# Shaping a minibinder against a bacterial isoprenyl transferase

The starting design is a three-helix minibinder of 69 residues, set against a bacterial isoprenyl transferase. Its structures and outcomes are all computed predictions, unverified by experiment.

Target sequence: MIDISKDELPQHIAIIMDGNGRWAKKRGLTRSVGHRAGMEKIREITQLCSDFGIKILTIYAFSCQNWKRPRREVNFLMSGFKRYLDKERDELNKKGTRFRVIGRRRRLSSSLQNKIEEVMSLTKDNKDFFLNLAIDYGGQEEIIDAAKALIKEVVRGNLAVEEIDIDLFKQYLYLEDIPSPDLLIRTGGEYRISNFLLWHIAYTELWMTPVFWPDFGKKEFLMALKDYAKRERRFGKIKEE

Starting design: MSLKEEYERLYKKLLKRAKRVIKKYEGTRKGRQAKFIYKRRKELYKKVNTPEEYEKYIKIARRFLKVLR

The predicted pose of the binder on its target:
Amino acid sequence: MIDISKDELPQHIAIIMDGNGRWAKKRGLTRSVGHRAGMEKIREITQLCSDFGIKILTIYAFSCQNWKRPRREVNFLMSGFKRYLDKERDELNKKGTRFRVIGRRRRLSSSLQNKIEEVMSLTKDNKDFFLNLAIDYGGQEEIIDAAKALIKEVVRGNLAVEEIDIDLFKQYLYLEDIPSPDLLIRTGGEYRISNFLLWHIAYTELWMTPVFWPDFGKKEFLMALKDYAKRERRFGKIKEE
Amino acid sequence: MSLKEEYERLYKKLLKRAKRVIKKYEGTRKGRQAKFIYKRRKELYKKVNTPEEYEKYIKIARRFLKVLR
């Protein structure tokens, strides 16, 4: 379990959870059962991150594009997020986890928005672990929102165009106070980013697996960590031979 | 007025503008973003010490102040 040194571990893991529906269909179960299994997996992977001393986990829970799904499925997912927060609130706080939701929350029900705010406020000063759920999130949308905010500051005379650079731009994005993801994991067999964390993953190592999210356990998690530990991270530099 | 004196005069206005935004939006994200901007302006103010740098940043500051009109 601890055969990987701490300086070889990612500090921040991002995950695209895919395969809940296919997992259920393959077993003759409803999509709702698959989504429930997927929500339970979040707790398991959160605990694994904590056990390994990984500090930050960011999970793609619901994209801006997922509103196109059948209304009943969307409602079930939204109810699932609220149940997750109800169930996990006290344990997250007890373990010193700071919880945040990123995304455009305006389209969420008032009850879900209130629950999200409750858990974020309760945990706001925790520092032992950081858990971020992306709900109603899109990376292109995040970048556009940041750009609009910066343009407004220039028009208002609070900021000069010449002052805008990569570091300032980051101050207008979600999660401006934590390092970018070191490792992005996608389950479910697809090799694409699907609008997740587009700015943040500029130098992120990518790890894709055919394993469906409800089946993604300790074995698969260790495989991802071992692969990450072997990679060379150059950040644009050329490897010297 | 020397380039250094003109630079200092203009840049103090930029620092004051950021402080005003910090105070107006205290305790909010906009206030924290303004603190980030203020800190960067203050650090730059300490580092600038050549005629070429003074000219560059005078030009930027004047464009900024023109937008405020």

Binder helix 2 lies along the target's Leu168, Gln171 and Tyr172, its positive side chains reaching Glu153, Glu163, Asp165 and Glu176. Helices 1 and 3 meet the target loop from Gly157 to Ala160, and helix 3 also reaches Glu162.

Each variant is built on the incumbent, the best design so far. Below, residues numbered up to 69 are the binder's, and higher numbers are the target's.

## 1. Positions 29 and 30

Here lysine in place of Arg29, with tyrosine in place of Lys30, sharply lowers predicted binding. In the incumbent, Arg29 hydrogen-bonds to the backbone of Gln171 and Leu173, rests on Tyr172 and pairs with Glu176, while Lys30 pairs with Glu153. The variant has no reliable placement, and either substitution could be responsible.

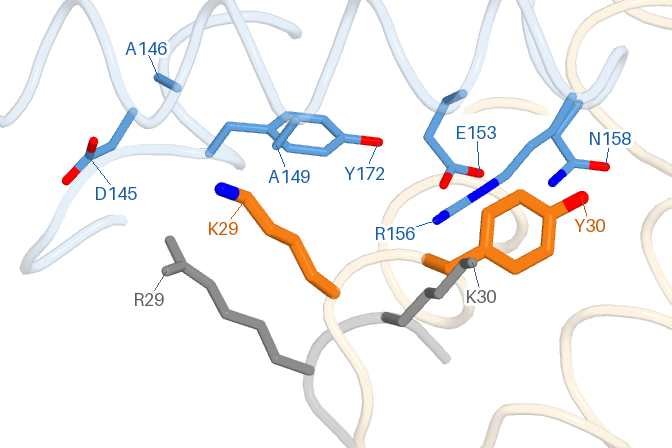
Lys29 and Tyr30, overlaid on the earlier pose near Glu153, Arg156 and Tyr172, with old side chains gray, new ones orange and target residues blue. In every panel, a dashed line is a polar contact in that particular model; the text goes by what most predictions agree on, which may be fewer bonds.

## 2. Position 33

With methionine in place of Gln33, affinity will probably decrease. Glutamine's amide hydrogen-bonds to the Gln171 backbone while the side chain leans on Tyr172. Methionine cannot donate that bond, which may be why its pose is uncertain.

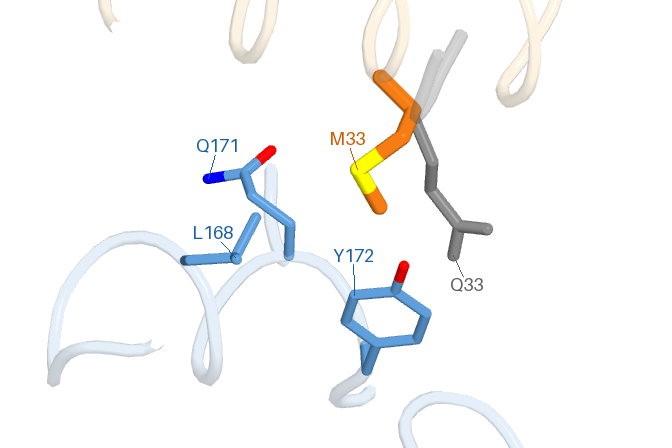
Methionine at 33, beside Leu168, Gln171 and Tyr172.

## 3. Position 33

Under phenylalanine in place of Gln33, the interface is expected to weaken. A ring could in principle stack on Tyr172, but no dependable pose emerges. Like methionine, it lacks the amide, suggesting that hydrophobic contact alone is insufficient here.

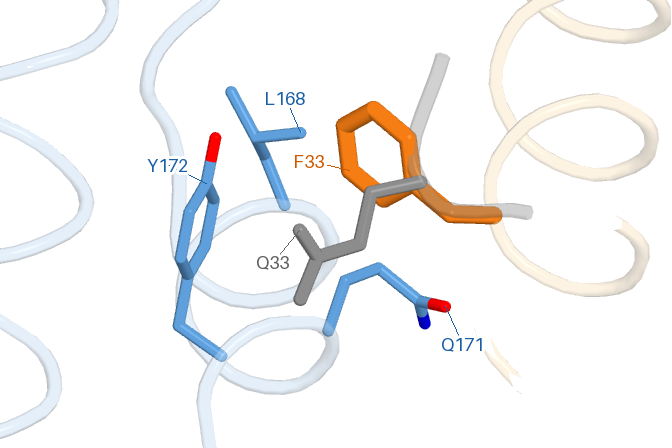
Phenylalanine at 33, near Leu168, Gln171 and Tyr172.

## 4. Positions 21 and 30

Threonine in place of Val21 and leucine in place of Lys30, compared with the incumbent, produce far looser predicted binding. Val21 sits against Asn158, and Lys30 offers Glu153 a charge that leucine lacks. With the variant's placement unresolved, the two effects cannot be separated.

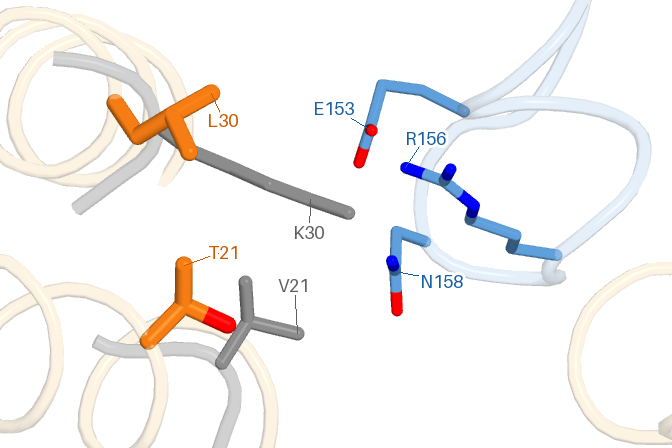
Thr21 and Leu30, with Glu153, Arg156 and Asn158.

## 5. Position 68

Here histidine in place of Leu68 keeps predicted binding about steady. Both side chains touch Gly157, so this spot near the binder's end seems tolerant. Arg17 gains a hydrogen bond to the Gly157 backbone without evident benefit, and the starting design remains the incumbent.

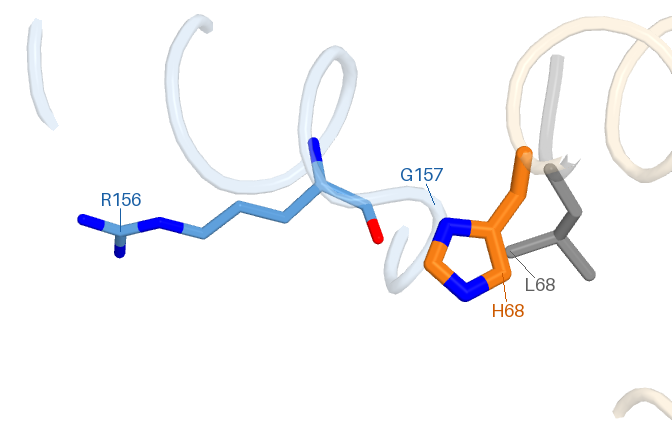
Histidine at 68, next to Arg156 and Gly157.

## 6. Positions 60 and 64

With leucine in place of Ile60 and glutamate in place of Phe64, affinity will probably fall steeply. Ile60 lies against Glu162, and Phe64 covers the loop from Gly157 to Ala160. The variant cannot be placed with confidence. A negative charge on this loop, near acidic residues, is a plausible cause, though untested alone.

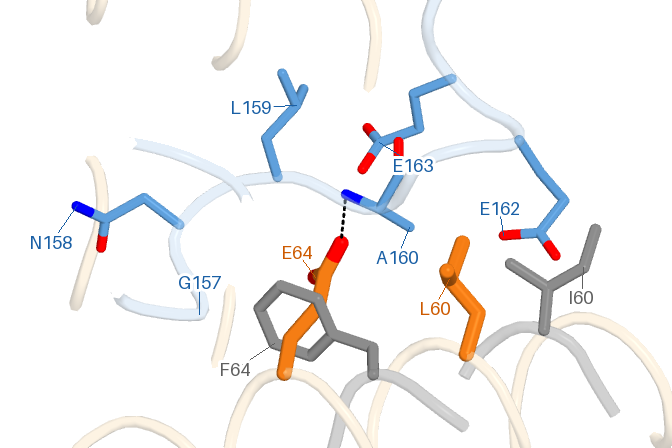
Leu60 and Glu64, along Gly157 to Ala160, Glu162 and Glu163.

## 7. Positions 40 and 68

Under lysine in place of Arg40 and glycine in place of Leu68, the modelled interface becomes stronger. Lysine keeps the salt bridge to Asp165 and also lies against Leu168, a contact suited to its hydrocarbon stem. Glycine gives up the contact with Gly157, while Arg17 gains a bond to that residue's backbone. Neither substitution can take sole credit, and both enter the new incumbent.

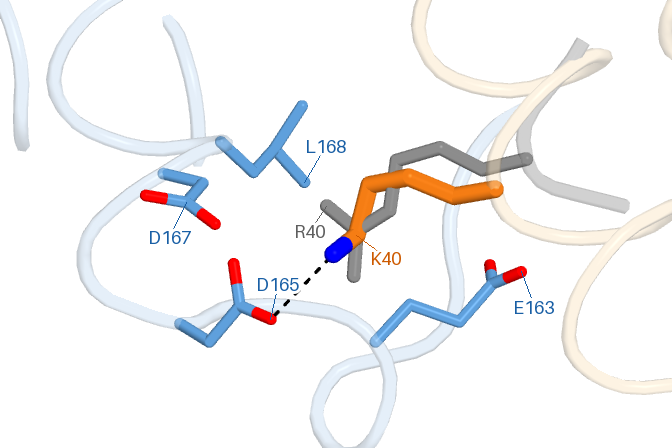
Lysine at 40, among Glu163, Asp165, Asp167 and Leu168.

## 8. Positions 40 and 63

Glutamate in place of both Lys40 and Arg63 produces much looser predicted binding than the incumbent's. The original residues form salt bridges with Asp165 and Glu162, respectively. Reversing their charges probably turns attraction into repulsion, and no trustworthy pose remains.

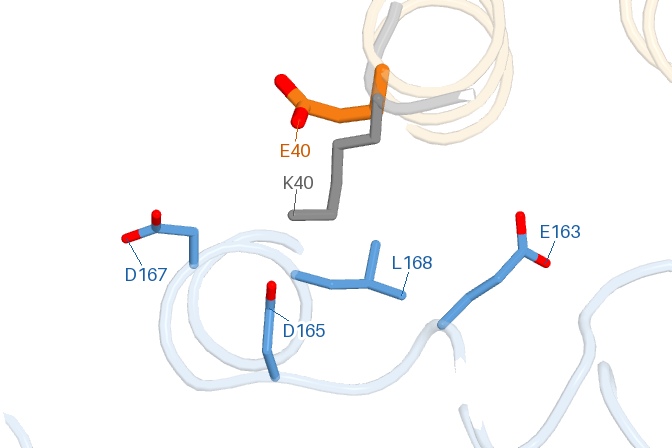
Glutamate at 40, with Glu163, Asp165, Asp167 and Leu168.

## 9. Positions 29 and 63

Here lysine in place of Arg29, with leucine in place of Arg63, lowers predicted binding. Lysine still reaches Glu176 and the Leu173 backbone but loses Gln171 and Tyr172, perhaps for want of arginine's broad, flat tip. Leucine drops the Glu162 salt bridge, and Val67 leaves Gly157. Both substitutions may contribute.

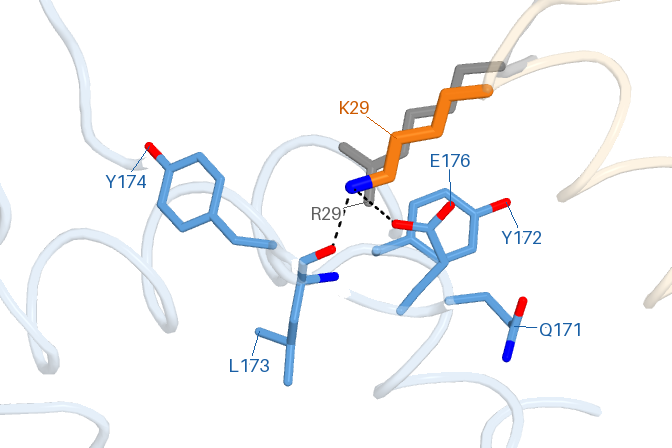
Lysine at 29, beside Gln171, Tyr172, Leu173 and Glu176.

## 10. Position 64

With methionine in place of Phe64, affinity will probably increase. Methionine keeps Gly157, Leu159 and Ala160 covered while releasing Asn158, and Val67 now touches Arg156. A flexible hydrophobic chain may follow this loop better than a rigid ring does. This variant becomes the incumbent.

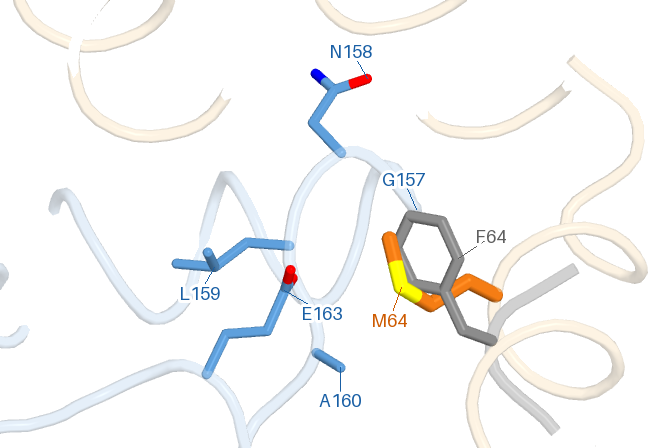
Methionine at 64, by the loop from Gly157 to Ala160.

## 11. Positions 33 and 41

Under tyrosine in place of Gln33 and phenylalanine in place of Arg41, the interface is expected to become far weaker. Gln33 bonds to the Gln171 backbone, while Arg41 bonds to the Asn158 backbone and pairs with Glu163. Rings are probably poor substitutes for these polar links, and the model finds no convincing arrangement.

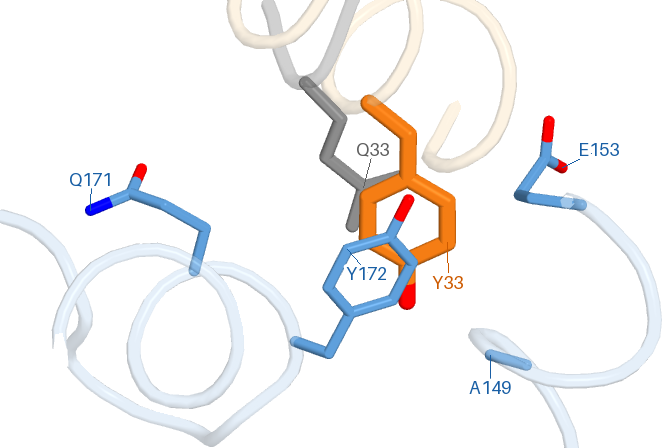
Tyrosine at 33, with Glu153, Gln171 and Tyr172.

## 12. Positions 36 and 40

Leucine in place of both Phe36 and Lys40, compared with the incumbent, produces far looser predicted binding. Phe36 spans Asp167, Leu168 and Gln171, and Lys40 pairs with Asp165. Leucine offers less surface than the ring and none of lysine's charge. Either loss could explain the poorly defined pose.

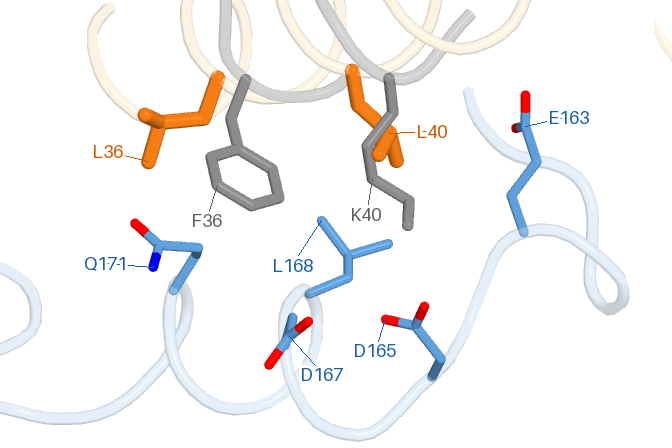
Leu36 and Leu40, near Asp165, Asp167, Leu168 and Gln171.

## 13. Positions 33 and 40

Here tyrosine in place of Gln33, with arginine in place of Lys40, lowers predicted binding. Tyrosine touches Tyr172 but loses Gln171, and Arg29 lets go of Gln171, Tyr172 and Leu173. Arg32 picks up Gln171 and Glu176, while Arg40 keeps Asp165 and adds a bond to the Glu163 backbone. These gains apparently fail to offset the disruption around Arg29.

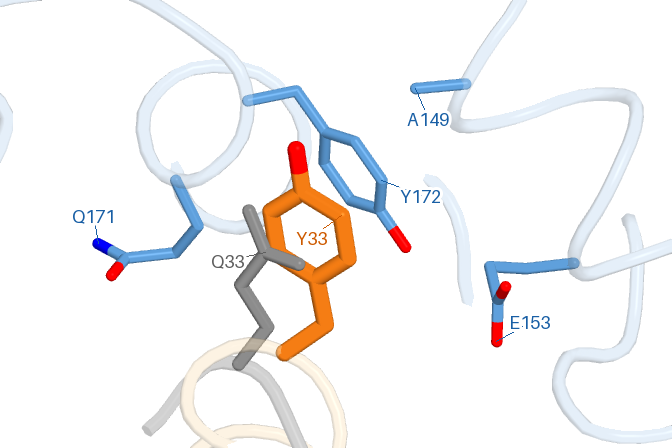
Tyrosine at 33, shown with Glu153, Gln171 and Tyr172.

## 14. Position 21

With alanine in place of Val21, affinity will probably stay about the same. Valine only grazes Asn158 in the incumbent, so alanine's failure to reach it seems to cost little. The Lys30 salt bridge to Glu153 also disappears, suggesting it is dispensable. The incumbent keeps valine.

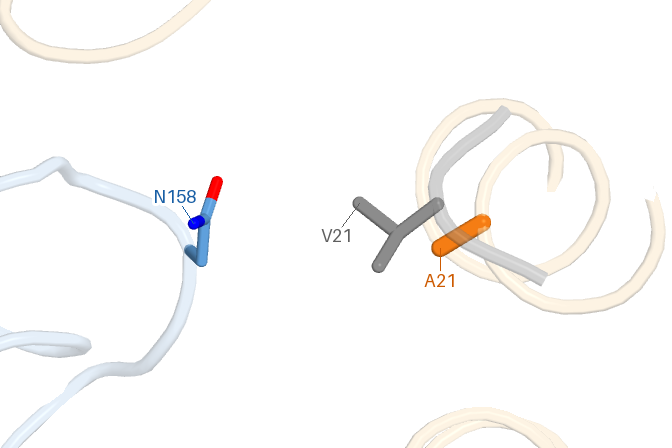
Alanine at 21, near Asn158.

## 15. Positions 17 and 41

Under leucine in place of Arg17 and tyrosine in place of Arg41, the modelled interface weakens. Leucine loses the Gly157 hydrogen bond and finds no lasting partner. Tyrosine bonds to the Ala160 backbone instead of Asn158's, and touches Glu163 without balancing its charge. That lost salt bridge may matter, but it is not tested alone.

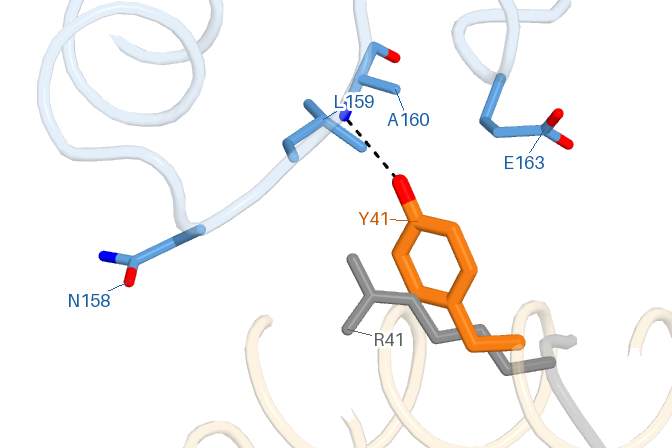
Tyrosine at 41, beside Asn158, Leu159, Ala160 and Glu163.

## 16. Positions 29 and 63

Tyrosine in place of both Arg29 and Arg63 produces much looser predicted binding than the incumbent's. Tyr29 keeps the Gln171 bond, loses Tyr172 and Leu173, and merely touches Glu176. Tyr63 trades Glu162 for a faint brush with Val154 and Val155. A new Lys40 salt bridge to Asp167 apparently cannot make up for the missing charges.

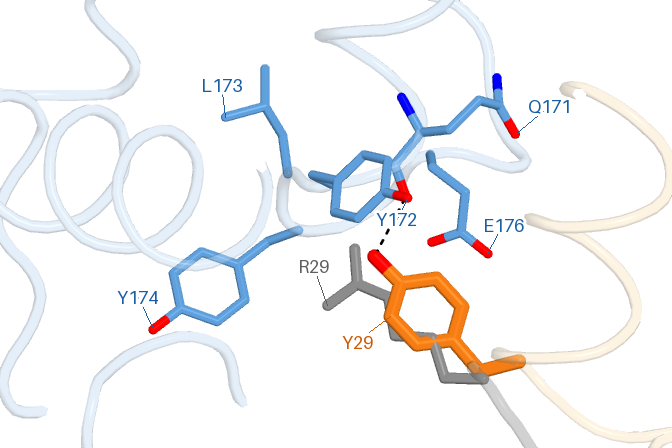
Tyrosine at 29, with Gln171, Tyr172, Leu173 and Glu176.

## 17. Positions 17 and 21

Here leucine in place of both Arg17 and Val21 raises predicted binding. Both leucines settle against Asn158, replacing arginine's bond to Gly157 and valine's glancing contact, although Lys30 loses Glu153 and Val67 loses Arg156. Leu17 had no steady partner alongside Val21 in variant 15, so the pair may work together. Both are carried forward.

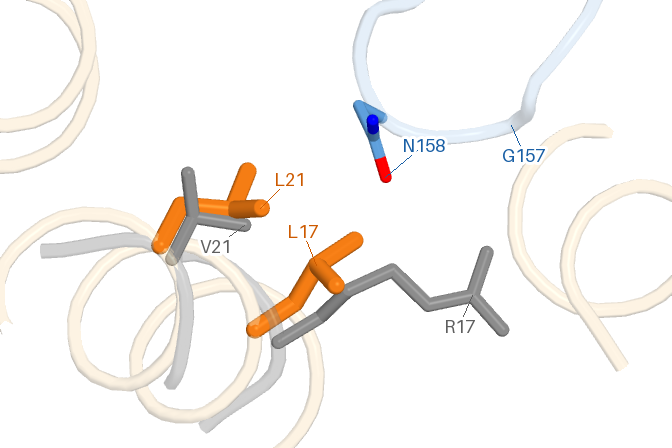
Leu17 and Leu21, beside Gly157 and Asn158.

## The final design

Variant 17 is the best overall, with a confidently modelled interface and far better predicted binding than the start. It differs from the starting design at Leu17, Leu21, Lys40, Met64 and Gly68.

Final sequence: MSLKEEYERLYKKLLKLAKRLIKKYEGTRKGRQAKFIYKKRKELYKKVNTPEEYEKYIKIARRMLKVGR

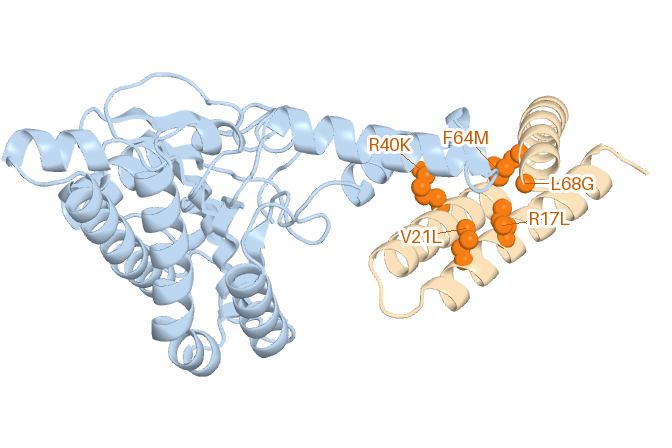
The final complex, with the target pale blue, the binder pale orange and the substituted side chains as orange spheres.

## What this target wants

The predictions favor positive side chains facing the target's acidic residues: Arg29 at Glu176, Lys40 at Asp165, Arg41 at Glu163 and Arg63 at Glu162. Variants that neutralize or reverse these charges all fare worse, though each changes two positions. Arg29, Gln33 and Arg41 also hydrogen-bond to the target's backbone, and single substitutions support keeping glutamine at 33.

Hydrophobic packing completes the interface. The favored design retains Phe36 and Ile37 over Leu168, puts flexible methionine at 64 against the Gly157 to Ala160 loop, and sets leucines at 17 and 21 against Asn158. Position 68 appears to need no target contact.

The predictions argue against acidic residues at 40, 63 or 64, and against trading the polar side chains at 29, 33 or 41 for hydrophobic or aromatic ones.